Biochemist: The target is an ANTAR domain-containing protein from Myxococcia, and the binder is a small helical protein.

Target sequence: MGASFESEPGRAGLSAGAGNEDGTPARAAGTASRPDYDRDLGVIEAITIVTRSCPNGGAIAVARQALEAIKTGGPEVLRQQAYFVLIAIRGWRGERARQVHRSLSRYLGLESDD

Starting binder: NIMFKMIRINYNRVKIILKKAEEDPEIPKKHVRIFAILAKQLRKKYLLAEEAEKKGDDKKIAKLSKQFSKILEKFVARAKIIILENQ

Structural biologist: Every structure and every binding outcome discussed here is computed from models, not measured, so each effect is a prediction.

Biochemist: Take the starting binder as the baseline and make I2V/K20L. Both residues are on the binder's helix 1, I2 near its start and K20 further along. How would the variant's affinity for the target compare?

Structural biologist: Higher than the baseline's, by prediction. In the baseline, K20 hydrogen-bonds to the target's N56 and to the backbone of A88, and its chain lies against G58 and A88. L20 gives up both hydrogen bonds and keeps only the packing on A88. Position 2 hardly changes, since I2 and V2 each make only slight contact with T72. A plausible reason is that an uncharged leucine sits more comfortably against small, nonpolar A88 than a lysine does, but the two mutations came together, so neither can claim the gain alone. Both are carried forward.

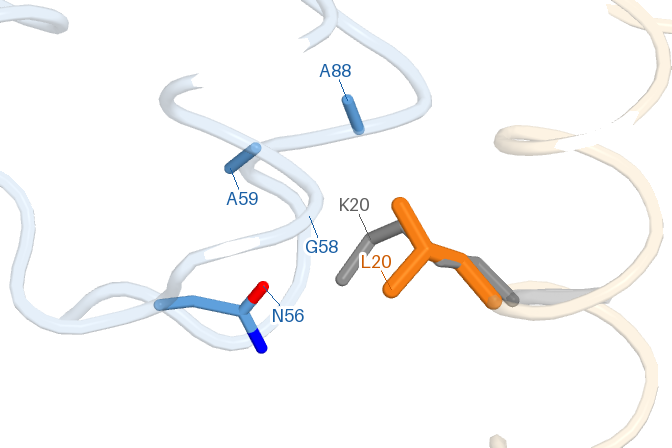
Close-up of K20L, with the old lysine in gray, the new leucine in orange and the target's N56, G58, A59 and A88 in blue. Throughout, dashed lines are the polar contacts of just the one model drawn; a bond that most other predictions lack is treated as absent in the text.

Biochemist: On that new baseline, consider K5Q/I82W. K5 is on helix 1 and packs on the target's T72. I82 is on helix 3 and packs on I87 and R90. Is this variant an improvement?

Structural biologist: No, it's predicted to be a large step backward. The model no longer places the binder on the target with any confidence, so there are no new contacts to read for Q5 or W82. Tryptophan is much bulkier than isoleucine, and it may simply not fit where I82 sits beside I87 and R90. That is only an inference, and because the mutations were paired, the loss can't be pinned on either one. The baseline stays as it was.

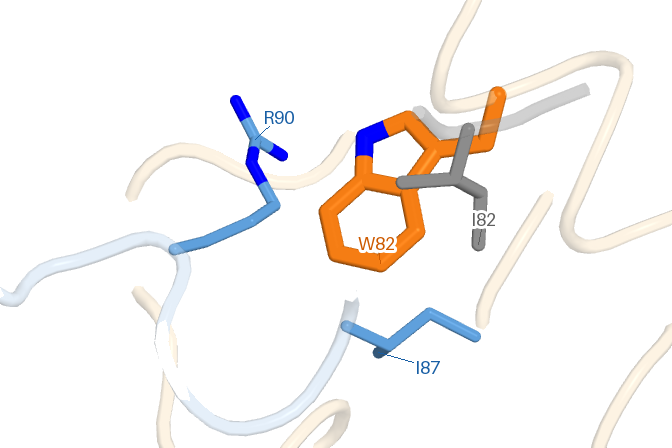
Close-up of I82W, showing the target's I87 and R90.

Biochemist: Next, M6Q/I17D, both on helix 1. M6 packs on the target's A69, T72 and G73, while I17 packs on F84 and I87. Does this variant make a stronger partner for the target than the baseline?

Structural biologist: No, a much weaker one, according to the predictions. Again the modelled complex loses its confident placement, so what Q6 and D17 would touch is unknown. What is known is what they replace: two greasy side chains resting on largely nonpolar surface. Putting a negative charge where I17 meets F84 and I87 is a likely source of trouble, though the pair was never split, and M6Q may contribute too. Neither mutation is kept.

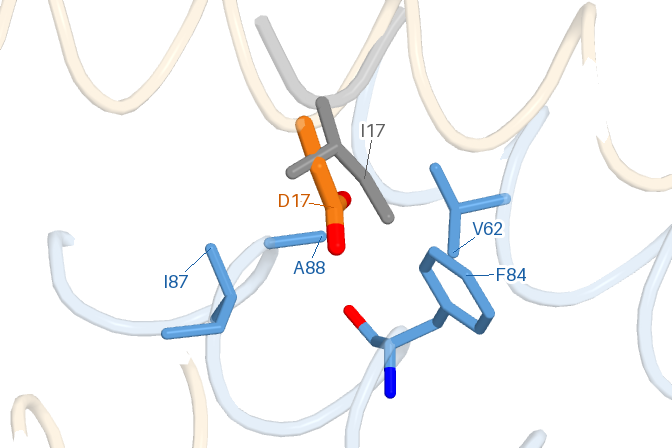
Close-up of I17D, showing the target's V62, F84, I87 and A88.

Biochemist: Now A79L on helix 3. A79 only grazes I87 in the baseline. Does the larger side chain weaken or strengthen the association?

Structural biologist: It weakens it, on the model's reading. L79 does reach more of the target, packing on Y83, F84 and I87, and V14 of the binder picks up a contact with F84. Elsewhere, though, L72 loses its packing on F84 and I82 loses R90. The extra bulk may be crowding its neighbors, so that contact gained at one position is paid for at others. A79 stays.

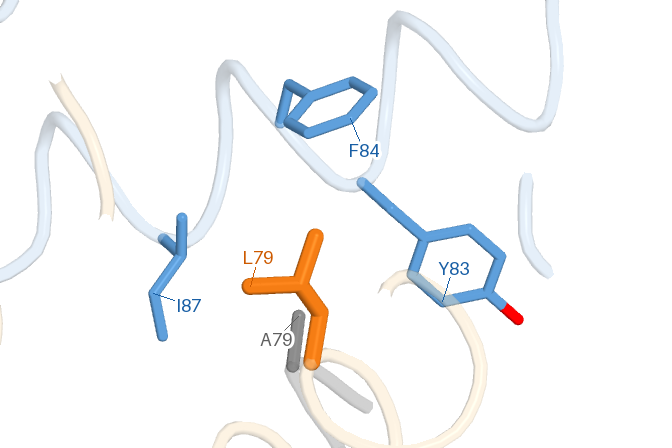
Close-up of A79L, showing the target's Y83, F84 and I87.

Biochemist: One position along helix 3 is K80, which packs on the target's Y83 and L110. How would the affinity of a K80I variant compare with the baseline's?

Structural biologist: Lower, by prediction. I80 still packs on Y83 but no longer reaches L110. Isoleucine is shorter than lysine, which could explain the lost contact, and it also gives up the positive charge. The baseline keeps K80.

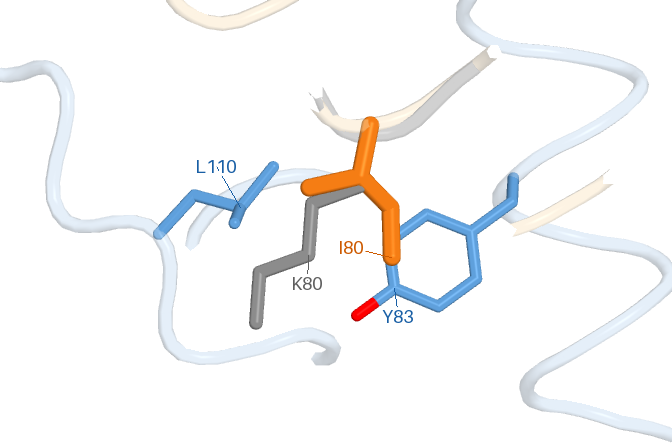
Close-up of K80I, showing the target's Y83 and L110.

Biochemist: Back to helix 1, where N10 hydrogen-bonds to the target's Q81. Is N10L an improvement?

Structural biologist: No, it's a big step backward in the predictions. L10 replaces that hydrogen bond with faint contact to V77, Q80 and Q81. The surroundings shift as well: I9 loses its packing on E68, and R13 loses V62 while its hydrogen bonding to Q65 passes from its backbone to its side chain. I17 gains V62 and A79 gains firmer contact with I87, but that isn't enough. The likely reason is that leucine can't hydrogen-bond through its side chain, which leaves a polar glutamine without its partner. N10 remains.

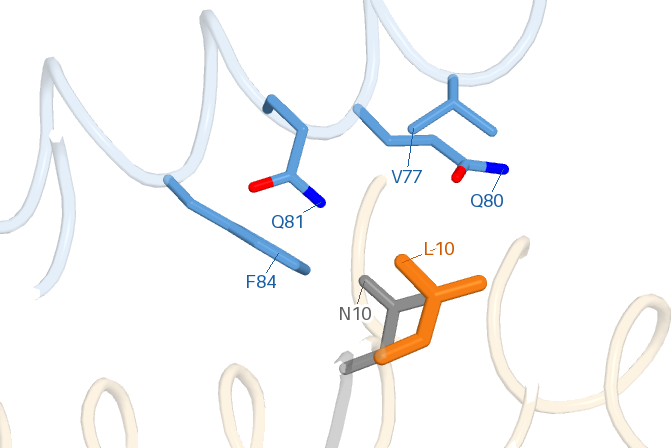
Close-up of N10L, showing the target's V77, Q80, Q81 and F84.

Biochemist: V76 on helix 3 packs on the target's Q80, Y83 and F84. Would V76E give the target a stronger partner than the baseline?

Structural biologist: Yes, a stronger one is predicted. E76 keeps the packing on all three residues and adds a hydrogen bond to Q80. Glutamate's longer, polar side chain plausibly suits a spot where a glutamine lies beside two aromatic rings. This mutation is carried forward, so the baseline now has V2, L20 and E76.

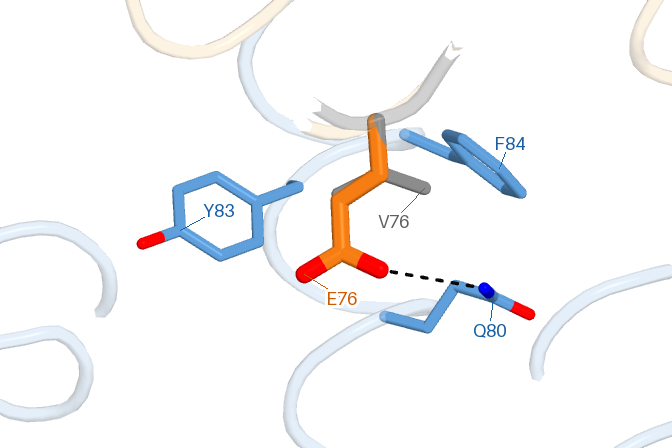
Close-up of V76E, showing the target's Q80, Y83 and F84.

Biochemist: With E76 in place, A79L can be asked again. A79 now packs on I87. Does the leucine weaken or strengthen binding in this background?

Structural biologist: It weakens it, and the predicted loss is large. L79 packs on F84 and I87, but L72 loses F84, I82 loses R90, and E76 loses its hydrogen bond to Q80. Crowding remains a reasonable inference, because two of those losses also appeared with A79L in the earlier background. Position 79 goes back to alanine.

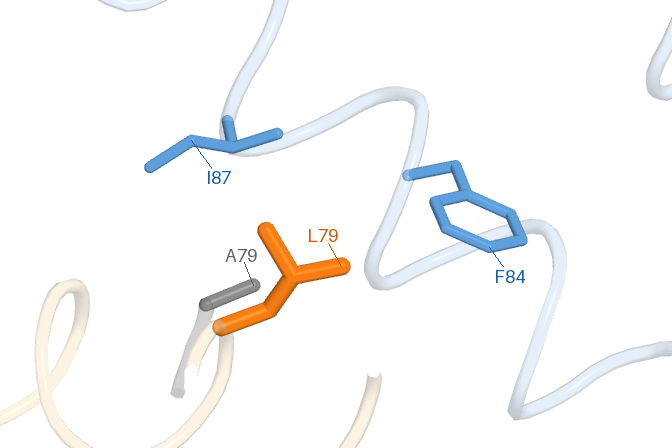
Close-up of A79L in the E76 background, showing the target's F84 and I87.

Biochemist: L72, also on helix 3, packs on the target's Q80 and F84. How would L72V compare in affinity?

Structural biologist: Roughly unchanged, by prediction. V72 keeps F84 and loses Q80, and M6 on helix 1 loses its contact with G73. Valine is smaller but still nonpolar, which may be enough to satisfy the aromatic ring. With no predicted gain, the baseline keeps L72.

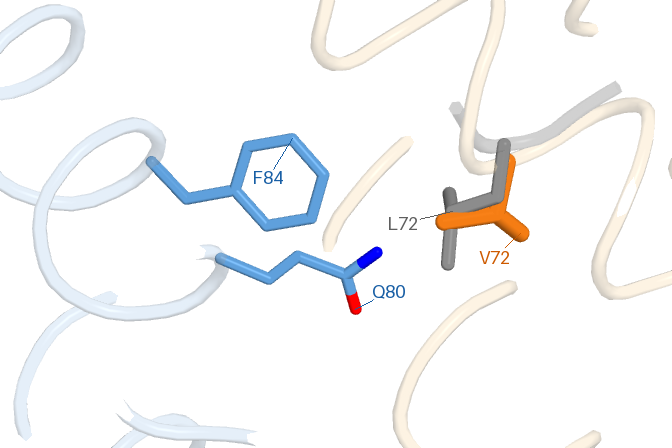
Close-up of L72V, showing the target's Q80 and F84.

Biochemist: Another trimmed side chain on helix 3: I83V. I83 packs on the target's L86. Is this variant an improvement?

Structural biologist: No, it's predicted to be a large step backward, and the contacts don't explain why. V83 still packs on L86 and even picks up I87. Valine is one carbon smaller than isoleucine, but nothing in the listed contacts shows that costing so much. I83 is retained.

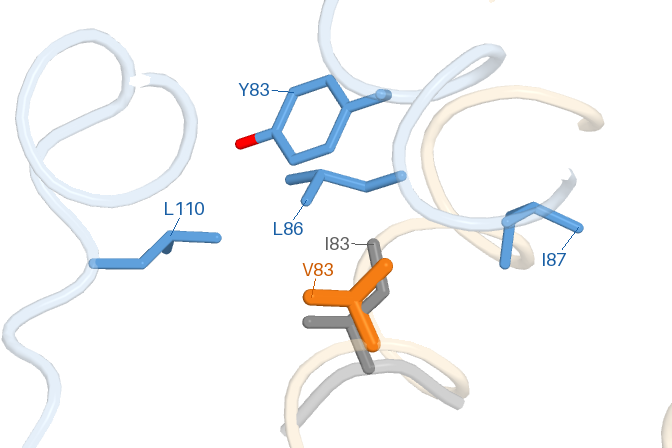
Close-up of I83V, showing the target's Y83, L86, I87 and L110.

Biochemist: In the loop after helix 1, I27 packs on the target's R90. Does I27D make a stronger partner?

Structural biologist: No, a far weaker one in the predictions. D27 forms a salt bridge with R90, and N10 appears with a hydrogen bond to Q81, yet the variant falls well behind. D24 in the same loop already pairs with R90, so a further acid may add little, while the nonpolar packing of I27 is gone. The baseline keeps I27.

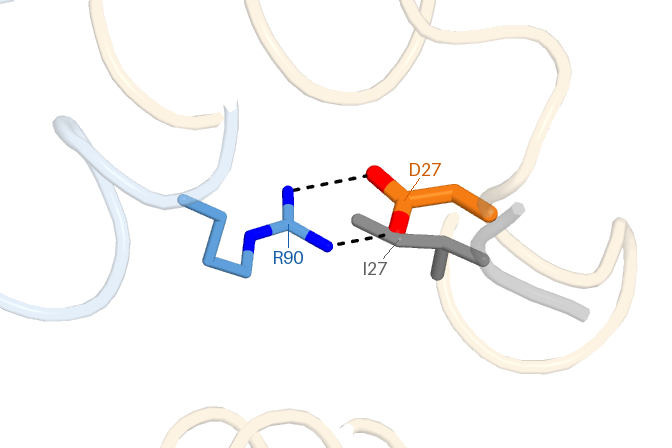
Close-up of I27D, showing the target's R90.

Biochemist: R13 sits mid-helix 1. It packs on the target's V62, Q65 and F84 and hydrogen-bonds to Q81. Does R13Q weaken or strengthen the association?

Structural biologist: It strengthens it, and the predicted gain is large. Q13 keeps the hydrogen bond to Q81 and the packing on Q65. Its side chain also hydrogen-bonds to the backbone of V62, and its own backbone hydrogen-bonds to Q65. Packing on V62 and F84 is lost, but I17 now packs on V62 and K5 on E68, while M6 gives up G73. A shorter, uncharged polar side chain seems to suit this mixed surface better than a long, charged one. Q13 joins V2, L20 and E76 in the baseline.

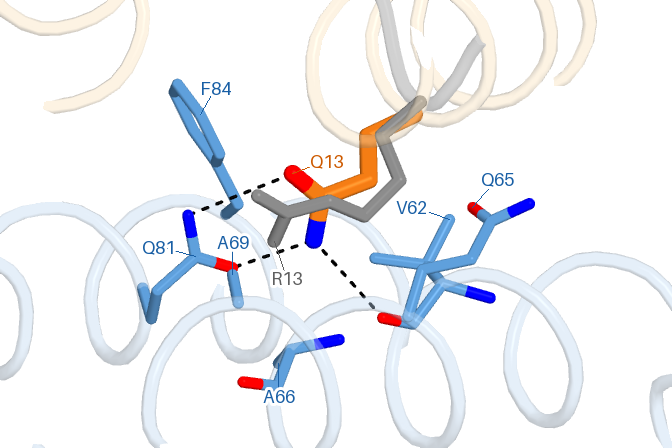
Close-up of R13Q, showing the target's V62, Q65, A66, A69, Q81 and F84.

Biochemist: Near the binder's C-terminal end, N86 packs on the target's R90. How would N86Q compare in affinity?

Structural biologist: About the same, by prediction. Q86 keeps the packing and adds a hydrogen bond to R90. The two side chains share the same amide chemistry, so a small effect is unsurprising, and the added bond brings no predicted benefit. N86 stays.

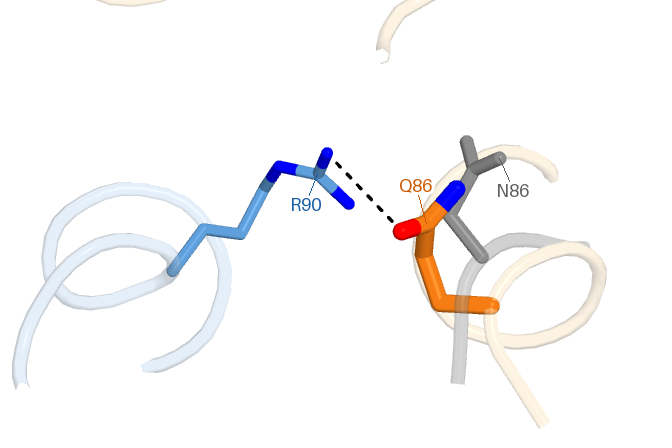
Close-up of N86Q, showing the target's R90.

Biochemist: L20 on helix 1 packs on the target's A88. Is L20I an improvement?

Structural biologist: No, it's predicted to be on par. I20 packs on A88 just as L20 does. The two side chains are equal in size and equally nonpolar, which fits the lack of change. The baseline keeps L20.

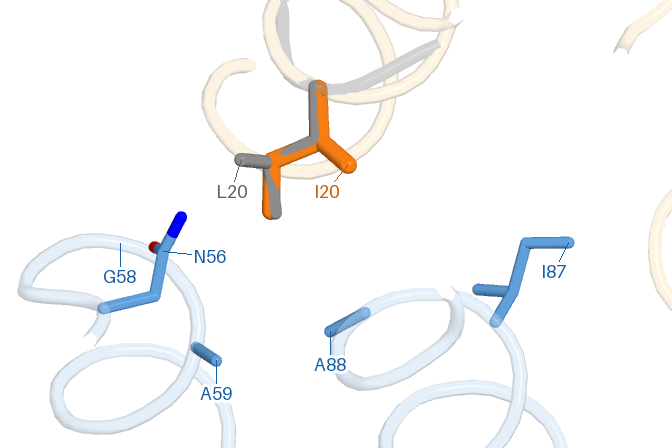
Close-up of L20I, showing the target's N56, G58, A59, I87 and A88.

Biochemist: Position 79 once more, now with Q13 present: A79I. Would that be a stronger partner for the target?

Structural biologist: No, an equivalent one is predicted. I79 packs on Y83, F84 and I87, where A79 has only I87, and Q13 gains F84. Against that, E76 loses F84, I82 loses R90 and I83 loses I87. Gains and losses may roughly cancel. A79 is kept.

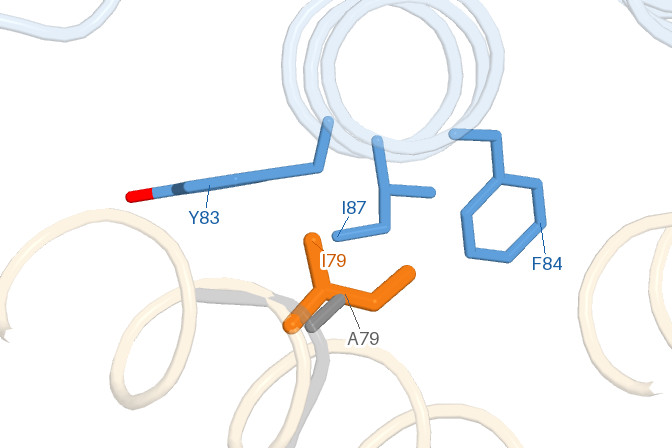
Close-up of A79I, showing the target's Y83, F84 and I87.

Biochemist: And K80R on helix 3, where K80 packs on the target's Y83? Does it weaken or strengthen binding?

Structural biologist: Neither, in the predictions. R80 also packs on Y83. The positive charge and the long side chain are both preserved, which probably accounts for the tie. K80 stays.

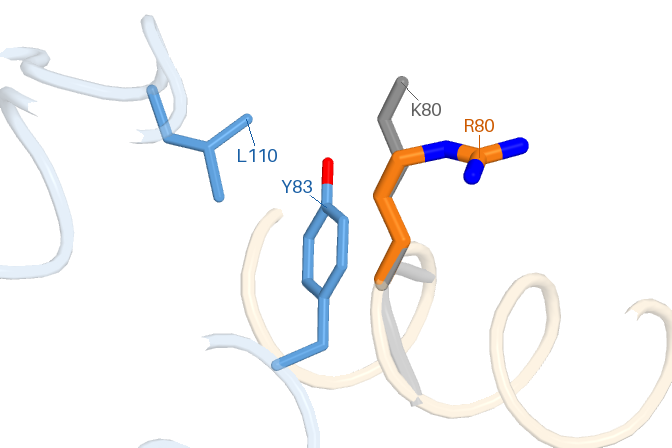
Close-up of K80R, showing the target's Y83 and L110.

Biochemist: Now a pair, K5H/D24Q. K5 on helix 1 packs on the target's E68 and T72 and forms a salt bridge with E68. D24 in the loop forms a salt bridge with R90. How does the affinity compare?

Structural biologist: It's comparable, by prediction. H5 hydrogen-bonds to E68 and still packs on T72, and Q24 hydrogen-bonds to R90. Both salt bridges give way to hydrogen bonds, so polar partners are kept at each site, which may be why little changes. Since the mutations were made together, a small gain from one could be hiding a small loss from the other. The baseline keeps K5 and D24.

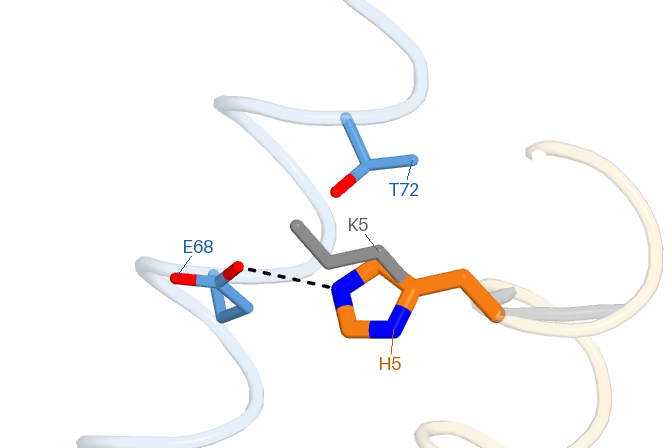
Close-up of K5H, showing the target's E68 and T72.

Biochemist: L84, toward the end of helix 3, packs on the target's L110. Is L84H an improvement?

Structural biologist: No, it's expected to be on par. H84 makes only slight contact with L110. Histidine is more polar than leucine, so weaker packing on a leucine makes sense, and the tie suggests that this contact contributes little. L84 stays.

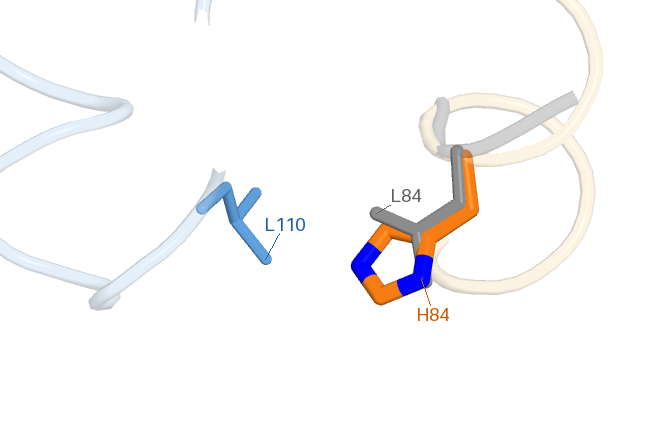
Close-up of L84H, showing the target's L110.

Biochemist: E26 in the loop forms a salt bridge with the target's R90. Would E26D be a stronger partner than the baseline?

Structural biologist: No, an equivalent one is predicted. D26 is one carbon shorter and only brushes R90, and I82 loses its packing there too. D24 still pairs with R90, which may cushion the loss. E26 stays.

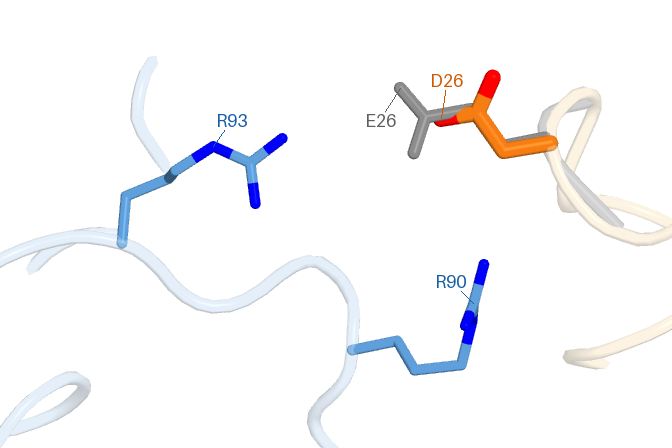
Close-up of E26D, showing the target's R90 and R93.

Biochemist: Which design is the best overall, and how does it differ from the start?

Structural biologist: It's the baseline that R13Q established, with four mutations relative to the start: I2V, R13Q, K20L and V76E. Its predicted affinity is far higher than the starting binder's, and its modelled interface is confident.

Final design: NVMFKMIRINYNQVKIILKLAEEDPEIPKKHVRIFAILAKQLRKKYLLAEEAEKKGDDKKIAKLSKQFSKILEKFEARAKIIILENQ

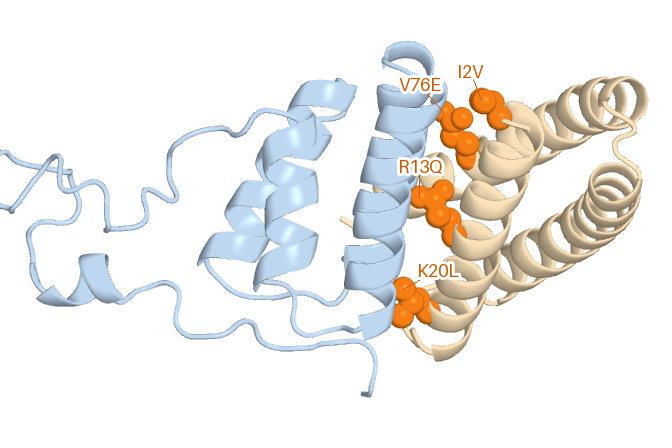
The whole final complex, with the target in pale blue, the binder in pale orange and the side chains that differ from the start as orange spheres.

Biochemist: So what does this target want from a binder?

Structural biologist: The predictions favor two helices that bring nonpolar side chains to the target's V62, F84, I87 and A88, with polar groups placed where its glutamines are. On helix 1, I17 covers V62, F84 and I87, and L20 or an equally greasy isoleucine suits A88. N10 is best left able to hydrogen-bond, and glutamine at 13 is strongly preferred to arginine, with bonds to Q81, Q65 and the backbone of V62.

On helix 3, glutamate at 76 is favored beside Q80, Y83 and F84. Position 79 is best kept small: leucine hurts in both backgrounds tried, while isoleucine merely ties in the final one. Position 80 favors a long, positively charged side chain, either lysine or arginine. I83 should stay, even though the contacts don't say why valine does so badly. Positions 72 and 84 are more forgiving.

Around the target's R90, keep I27 nonpolar and leave the acids at 24 and 26, though the modest swaps tried at those two positions cost nothing overall. What to avoid is a charge in place of a nonpolar contact, as I27D shows on its own. I17D and the bulky I82W look risky too, but each was tried only alongside another mutation, so those two warnings remain tentative.